# Recognition of sarcosine oxidase by a helical minibinder

A tryptophan on a loop of *Pseudomonas* sarcosine oxidase offers a broad aromatic face to an approaching protein. Around it lies a mixed surface of hydrophobic and charged side chains, the site addressed here by a 67-residue, three-helix minibinder. All structures and binding outcomes below are computed, and none is an experimental finding.

Target sequence: MIRFDTPPSVSLCTLEDLTDLARAGFRGTQTAEYLTSRGFSLPDAPNRAVTQPDGSHVARLSQTEYLLLGSRLDQGQRIADEEARWEQDHSANYLLPREDSHAWLQLSGSCIAQVMAKLCGVDLRPQAFGPGSVAQTSAARINVIVINLGVEAAPCVQILFDRASLAYFKSAMLDAMTEFGGRALEN

Starting binder sequence: QRERQRELDDKMAELAMKAYEAYKKKDLKEYKKAWRELYKLYYEFGDIFDSADEYLNRFFEYLDRFQ

Structure prediction before any mutation:
Amino acid sequence: MIRFDTPPSVSLCTLEDLTDLARAGFRGTQTAEYLTSRGFSLPDAPNRAVTQPDGSHVARLSQTEYLLLGSRLDQGQRIADEEARWEQDHSANYLLPREDSHAWLQLSGSCIAQVMAKLCGVDLRPQAFGPGSVAQTSAARINVIVINLGVEAAPCVQILFDRASLAYFKSAMLDAMTEFGGRALEN
Amino acid sequence: QRERQRELDDKMAELAMKAYEAYKKKDLKEYKKAWRELYKLYYEFGDIFDSADEYLNRFFEYLDRFQ
Repeated sequence: MIRFDTPPSVSLCTLEDLTDLARAGFRGTQTAEYLTSRGFSLPDAPNRAVTQPDGSHVARLSQTEYLLLGSRLDQGQRIADEEARWEQDHSANYLLPREDSHAWLQLSGSCIAQVMAKLCGVDLRPQAFGPGSVAQTSAARINVIVINLGVEAAPCVQILFDRASLAYFKSAMLDAMTEFGGRALEN
Repeated sequence: QRERQRELDDKMAELAMKAYEAYKKKDLKEYKKAWRELYKLYYEFGDIFDSADEYLNRFFEYLDRFQ
């Protein structure tokens, strides 16, 4: 025998529920200036995302709208602080609260494109949907924001959608993952 | 459709006024409350719009009137 017996590989796709982690939206004609003054590195075009040194992400949803996503690295503190410190004197920059309205999942692992192909008509393979890409589309018949935040060694996408649809979408995702041996993180 | 559109317009105008007043008073708690109500309203009327962005654009049309 040339190598140790190993159990058959199962899909390494895992689903994590990030819905309780901090995030916030900002929108306005002066929002880019505002966020830059607060120390964020911004995408230079809509439907792009940039990861910050602290692990937070900034996604650009339109010319004037940004979505800030907290990171497990600091338990979302950087983004929670930013929402709490929003300076309401900027007439062309409005806070868009996202915590009460949106659910948030992360799909990680080697079968992301295969799982997402069962739910979404947009081509989410890495060659079509590379790191830092954003798609505002439909998955499992609901409107979603999908963001590729992976790197080569750790593929992942994050998905945001209507909070009331969390149970439905999570169930649809787990069903799509079954063929590939995927599982939810329970803790 | 016309009745649903009028009902939405009335509710958006009311929420825009609440959000704007909270914004002027620097009352983040009331500001977030108005936005929470706006997102709940999207559930009921969102099918009128092609996207959530178009829904929010309609709301900002009302909000901008308070300048």

Each round makes one or more substitutions in the current lead, the best binder so far, beginning with the starting design.

## 1. p.Lys32Leu

Binder Lys32, in helix 2, packs against target Glu83 and forms a salt bridge with it. Following p.Lys32Leu, the complex shows severely impaired predicted binding. No reliable binding mode emerges, and the lead stays. Leucine keeps a hydrocarbon chain but cannot pair with a carboxylate, which suggests that the lysine's charge matters.

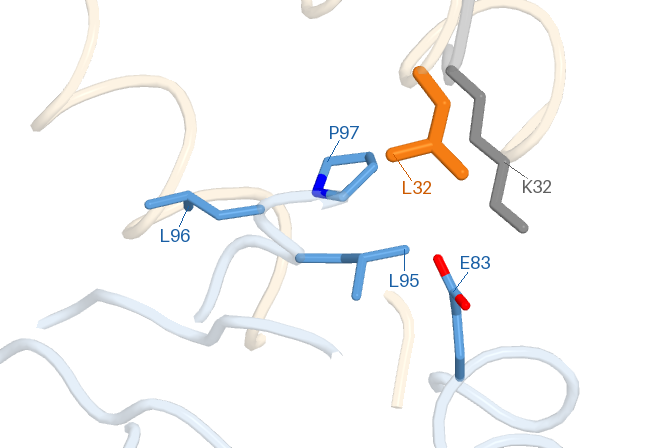
The p.Lys32Leu variant superposed on the lead's pose, with the old side chain gray, the new one orange, and target Glu83, Leu95, Leu96 and Pro97 blue. The close-ups each come from a single predicted structure, whose polar contacts are dashed; a bond that most other predictions lack is treated as absent in the text.

## 2. p.Lys26Arg + p.Tyr31Phe

Binder Lys26, in a loop, lies against target Gln88 and makes a backbone hydrogen bond with it. Tyr31, in helix 2, contacts target Trp86, Tyr94 and Leu95 and hydrogen-bonds to the Leu95 backbone. Judged against the current lead, the pair confers greatly diminished predicted binding and is dropped. The binder cannot be placed with confidence. Losing the tyrosine hydroxyl is a plausible cause, but the arginine may share the blame.

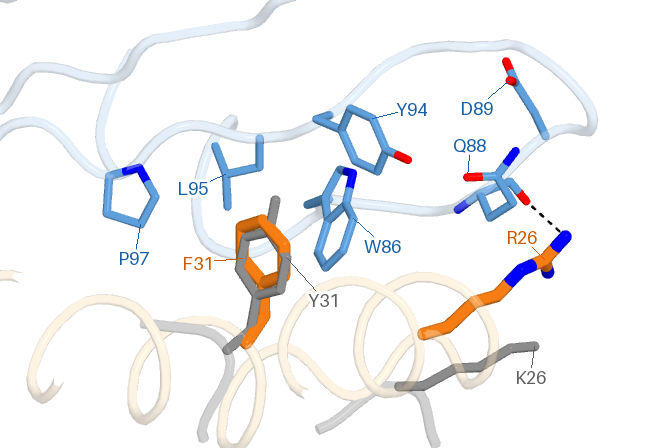
The p.Lys26Arg + p.Tyr31Phe sites with target Trp86, Gln88, Tyr94 and Leu95.

## 3. p.Leu63Ile

Binder Leu63, in helix 3, rests on target Tyr94. The p.Leu63Ile variant is predicted to bind about as well, so leucine stays. Isoleucine touches the same ring, apparently making the branch point unimportant. Elsewhere, binder Tyr39 gains a hydrogen bond to target Arg98, while binder Lys26 loses its backbone bond.

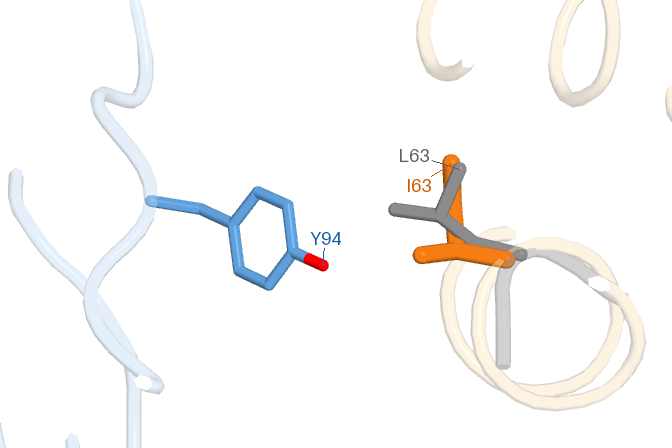
The p.Leu63Ile substitution beside target Tyr94.

## 4. p.Lys32Met + p.Tyr43Thr

Both positions lie in helix 2, where Lys32 pairs with target Glu83 and Tyr43 leans on target Ala164. Following these substitutions, modelled binding falls sharply, and neither is kept. No dependable arrangement of the complex is found. Methionine approaches lysine's length but lacks its charge, echoing round 1, although the shortened side chain at 43 may also contribute.

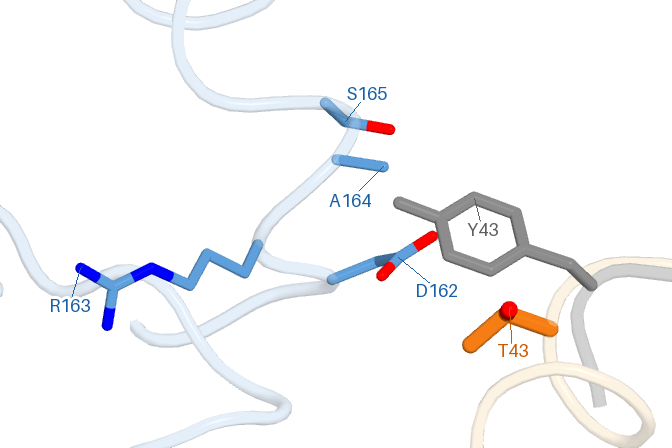
The p.Tyr43Thr site, superposed on the lead's pose, with target Asp162, Arg163, Ala164 and Ser165.

## 5. p.Leu28Asn + p.Phe60Glu

Binder Leu28, in helix 2, touches target Trp86, while Phe60, in helix 3, packs against target Arg27, Tyr94 and Leu96. Relative to the current lead, the pair confers essentially no change in predicted binding and is not adopted.

Asn28 hydrogen-bonds to target Gln88. Glu60 gives up the Tyr94 contact and approaches the like-charged target Glu65, but forms salt bridges with target Arg27 and Arg98. Binder Tyr43 leaves target Ala164. New polar interactions may roughly repay the lost packing.

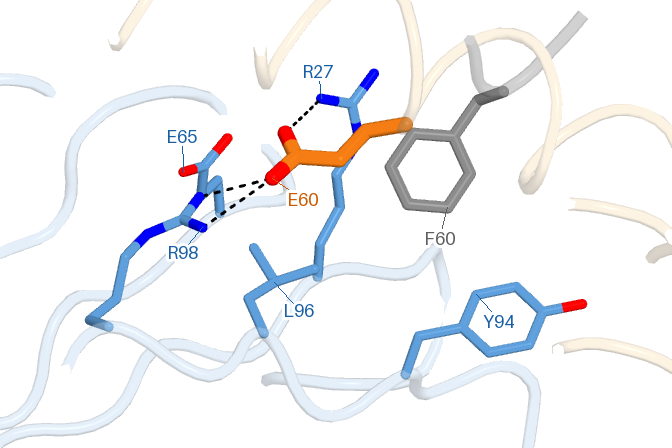
The p.Phe60Glu substitution among target Arg27, Glu65, Tyr94, Leu96 and Arg98.

## 6. p.Asp53Phe

Binder Asp53, in helix 3, has no persistent contact with the target. The p.Asp53Phe variant is predicted to bind far worse and is discarded. Its placement is uncertain, and the contacts offer no explanation. The acid might support the helix or the binder's overall charge balance.

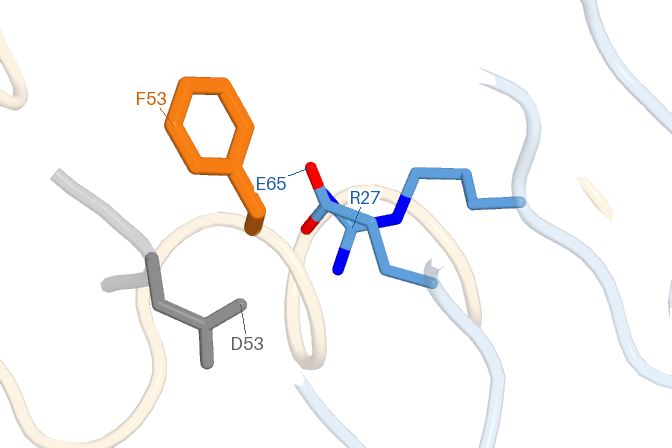
The p.Asp53Phe substitution with target Arg27 and Glu65.

## 7. p.Phe60Trp + p.Leu63Glu

Binder Phe60 and Leu63 share target Tyr94, and Phe60 also covers target Arg27 and Leu96. Following the double substitution, the complex shows greatly impaired computed binding, so the lead stands. No convincing docked structure results. The larger indole may crowd the site, or a carboxylate may suit the tyrosine ring poorly; this round cannot separate the two.

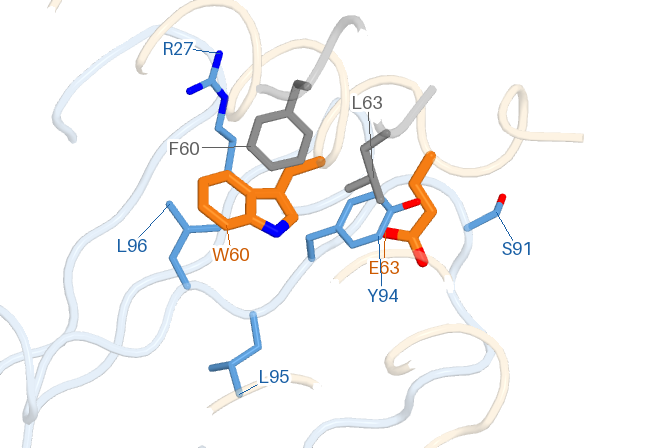
The p.Phe60Trp + p.Leu63Glu variant, superposed on the lead's pose, with target Arg27, Tyr94 and Leu96.

## 8. p.Leu28Phe + p.Tyr43Asp

At opposite ends of helix 2, Leu28 meets target Trp86 and Tyr43 meets target Ala164. Compared with the current lead, the pair confers diminished predicted binding and is set aside. Phe28 still touches Trp86, but Asp43 loses the Ala164 contact and sits near target Asp162. Repulsion between the acids is a reasonable, though unisolated, explanation. Binder Lys26 also loses its backbone bond.

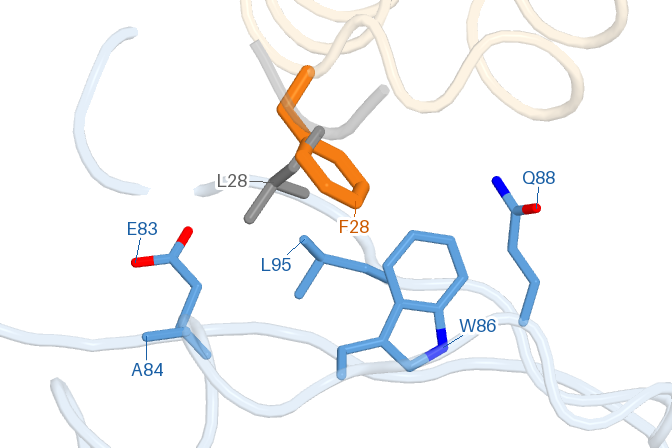
The p.Leu28Phe substitution with target Glu83, Ala84, Trp86 and Gln88.

## 9. p.Leu28Gln

Here Leu28, which packs on target Trp86, changes alone. The p.Leu28Gln variant is expected to bind worse, and leucine remains. Glutamine only grazes target Glu83, Ala84, Trp86 and Gln88, while the Lys26 backbone bond and the Tyr43 packing disappear from the binder's contacts. Unlike asparagine in round 5, it finds no hydrogen bond, so it may surrender packing without compensation.

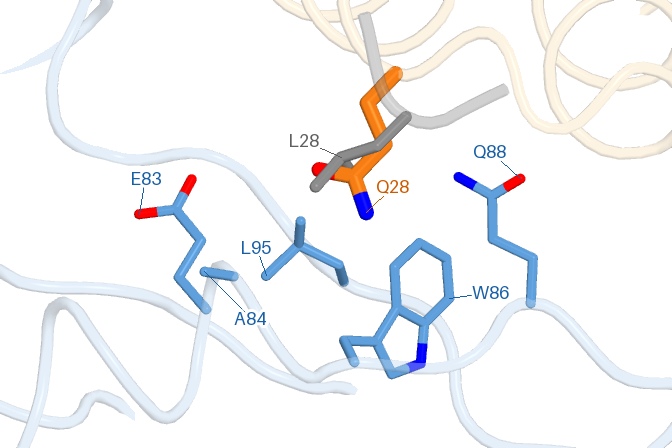
The p.Leu28Gln substitution with target Glu83, Ala84, Trp86 and Gln88.

## 10. p.Leu56Glu

Binder Leu56, in helix 3, makes only glancing contact with target Arg98. Following p.Leu56Glu, the complex shows greatly improved predicted binding, and this variant becomes the current lead.

Glu56 forms a salt bridge with Arg98, which probably outweighs its proximity to target Glu65. Along helix 2, Tyr31 gains packing on target Pro97 and Lys32 gains a salt bridge with target Glu99. The binder's Lys26 backbone bond and Leu28 contact with target Trp86 are lost, so neither appears essential.

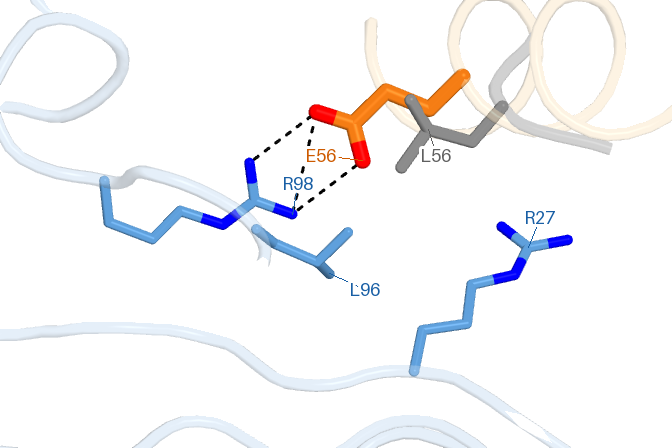
The p.Leu56Glu substitution with target Arg27, Leu96 and Arg98.

## 11. p.Tyr31Glu

Binder Tyr31 now lies against target Trp86, Leu95 and Pro97, still hydrogen-bonded to the Leu95 backbone. Judged against the new lead, p.Tyr31Glu confers much weaker predicted binding and is rejected. The complex has no well-defined geometry. Glutamate lacks both the ring that suits this hydrophobic patch and the hydroxyl also removed in round 2, and either loss could matter.

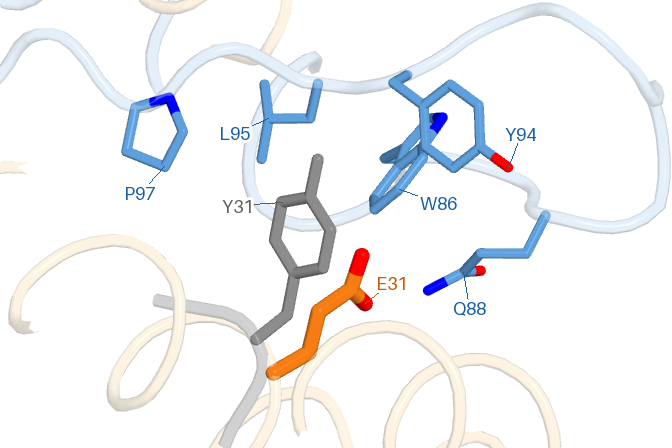
The p.Tyr31Glu variant, superposed on the lead's pose, with target Trp86, Leu95 and Pro97.

## 12. p.Tyr23Trp

Binder Tyr23, in helix 1, packs against target Trp86, Gln88 and Tyr94 and hydrogen-bonds to the Gln88 backbone. The p.Tyr23Trp variant binds worse in the model, so tyrosine stays. Tryptophan keeps the same neighbors and bonds to Gln88, though no longer through that residue's backbone. The contacts explain little, but the bulkier ring may fit less comfortably.

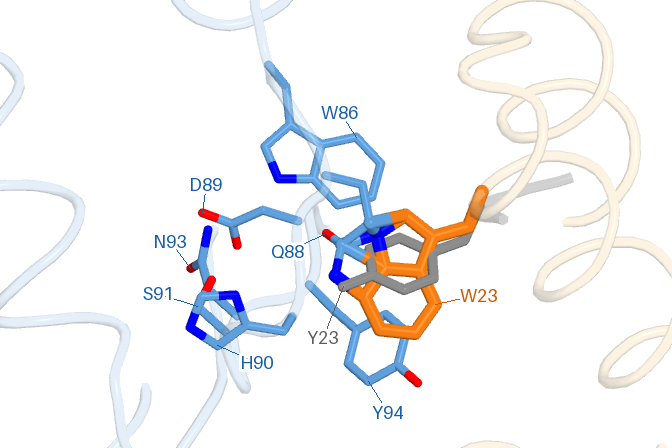
The p.Tyr23Trp substitution with target Trp86, Gln88, His90 and Tyr94.

## 13. p.Arg36Tyr

Binder Arg36, in helix 2, forms salt bridges with target Glu99 and Asp100. Following p.Arg36Tyr, predicted binding is essentially unchanged, and arginine is retained. Binder Tyr36 and Tyr39 now pack on Asp100, and Leu28 returns to target Trp86, while the helix 2 contacts gained in round 10 lapse. Packing seems able to stand in for charge pairing here.

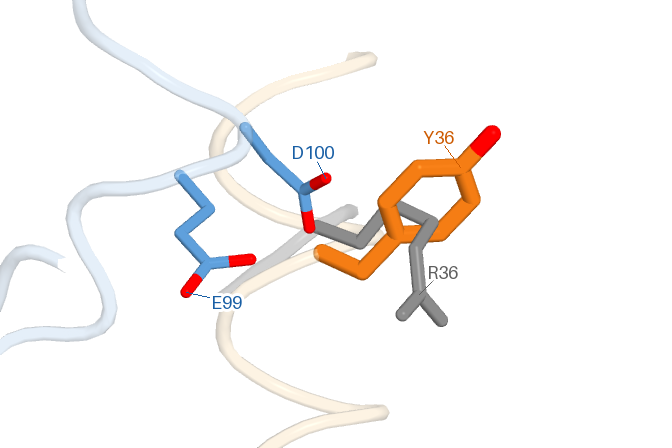
The p.Arg36Tyr substitution beside target Glu99 and Asp100.

## 14. p.Lys26Glu + p.Phe60Tyr

Binder Lys26 rests on target Gln88, and Phe60 on target Arg27, Tyr94 and Leu96. Against the current lead, the pair confers no appreciable change in computed binding and is not carried forward. Glu26 still touches Gln88, suggesting that this contact needs no particular charge. Tyr60 keeps Arg27 and Tyr94 but loses Leu96, while binder Leu63 gains a backbone hydrogen bond with target Tyr94.

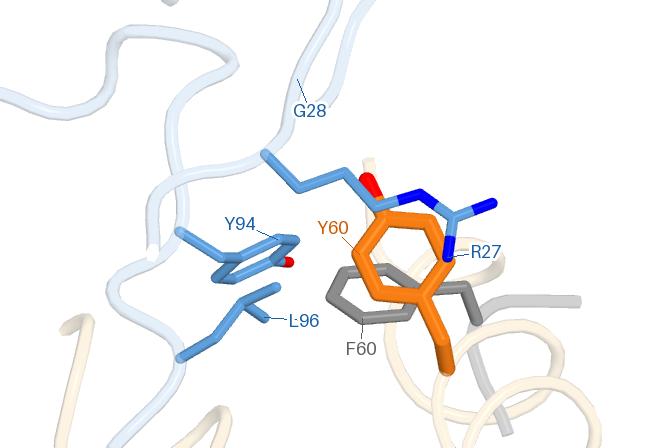
The p.Phe60Tyr substitution with target Arg27, Gly28, Tyr94 and Leu96.

## 15. p.Tyr23Trp + p.Glu56Arg

Binder Tyr23 contacts target Trp86, Gln88 and Tyr94, while Glu56 pairs with target Arg98 near target Glu65. This variant is predicted to bind far worse, leaving the lead in place.

Trp23 behaves as in round 12. Arg56 forms a salt bridge with Glu65 and packs on target Leu96, but brings its positive charge close to Arg98. Since tryptophan alone costs less, the charge reversal probably adds to the loss, making Arg98 the more rewarding partner.

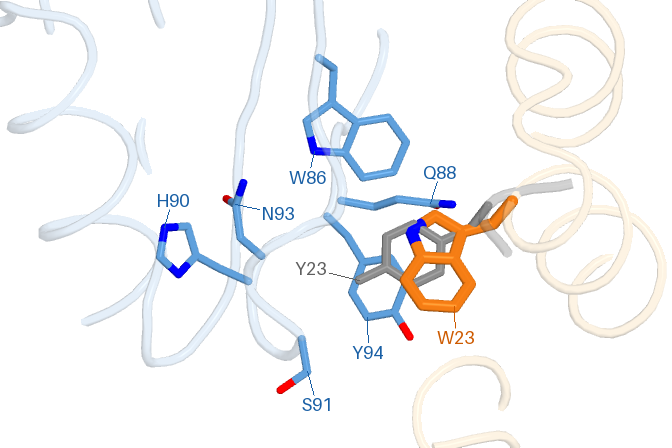
The p.Tyr23Trp site with target Trp86, Gln88, His90 and Tyr94.

## 16. p.Asn57Asp + p.Leu63Phe

In helix 3, Asn57 hydrogen-bonds to target Arg27, and Leu63 packs on target Tyr94. Following these substitutions, the complex shows improved predicted binding, and the variant becomes the current lead.

Asp57 turns the hydrogen bond into a salt bridge with little change in shape, and Phe63 offers Tyr94 an aromatic face. Either or both could account for the gain. Binder Tyr39 adds packing on target Asp100, while binder Gln67 stops packing on Tyr94.

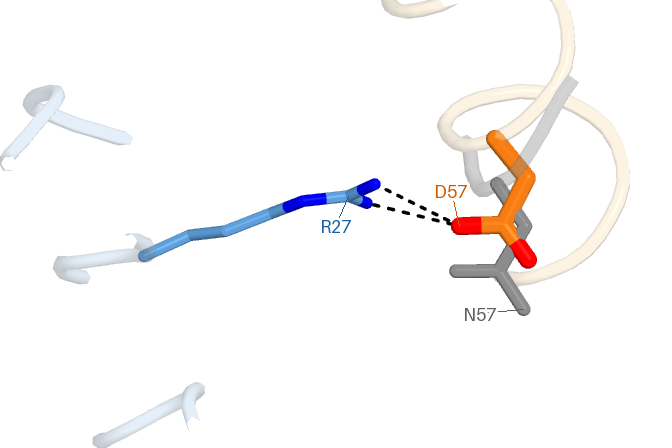
The p.Asn57Asp substitution beside target Arg27.

## 17. p.Lys32His + p.Phe60Asp

Binder Lys32 bridges target Glu83 and Glu99, and Phe60 covers target Arg27, Tyr94 and Leu96. Judged against the current lead, the pair confers greatly diminished predicted binding and is not kept.

His32, shorter and usually neutral, touches target Glu83, Leu95 and Pro97 without forming salt bridges. Asp60 abandons Tyr94 and Leu96 and pairs with Arg27, while binder Asp57 loses that partner. The acids may compete for the arginine, though the missing lysine could itself explain the loss.

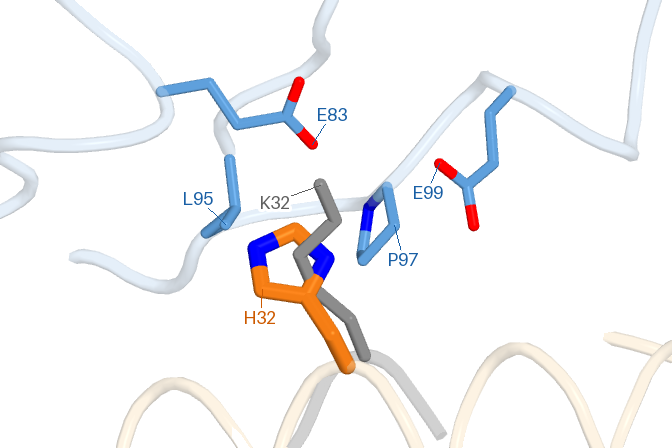
The p.Lys32His substitution with target Glu83, Leu95, Pro97 and Glu99.

## The resulting binder

The best design is that of round 16, carrying p.Leu56Glu + p.Asn57Asp + p.Leu63Phe. It is predicted to bind far better than the starting design, with a confidently modelled interface.

Final binder sequence: QRERQRELDDKMAELAMKAYEAYKKKDLKEYKKAWRELYKLYYEFGDIFDSADEYEDRFFEYFDRFQ

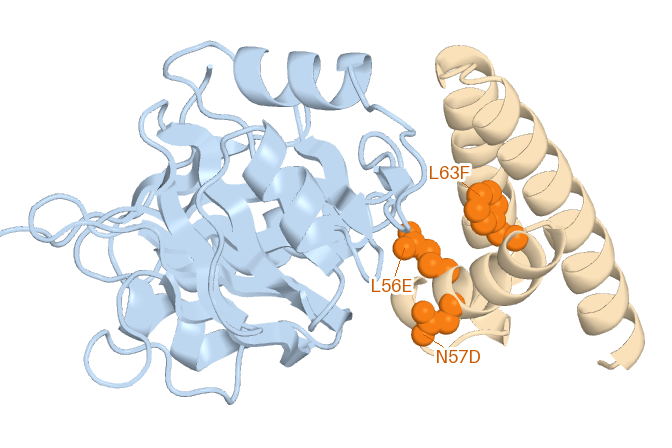
The whole final complex, with the target pale blue, the binder pale orange and the side chains that differ from the start as orange spheres.

## What the target asks of a binder

The predictions favor an aromatic core flanked by matched charges. Binder Tyr23 and Tyr31 cover the region around target Trp86, with Tyr31 also bonding to the target Leu95 backbone. Binder Trp35, never varied, packs on target Leu96 and Pro97, while Phe60 and Phe63 meet target Tyr94. Binder Tyr43 adds hydrogen bonds to the backbone of target Asp100, Ser101 and Arg163.

On helix 2, the models favor lysine at 32, facing target Glu83 and Glu99. On helix 3, they favor acids: Glu56 for target Arg98, the clearest single gain, and Asp57 for target Arg27, tested only with Phe63. There is more latitude at binder positions 26, 36 and 63, and position 60 accepts tyrosine or glutamate in the pairs tried.

The predictions argue against leucine at binder position 32, glutamate at 31, tryptophan at 23, glutamine at 28 and phenylalanine at 53. With less certainty, since the evidence comes from paired substitutions, they also discourage other uncharged residues at 32, removing the hydroxyl at 31, an acid at 43 and a positive charge at 56.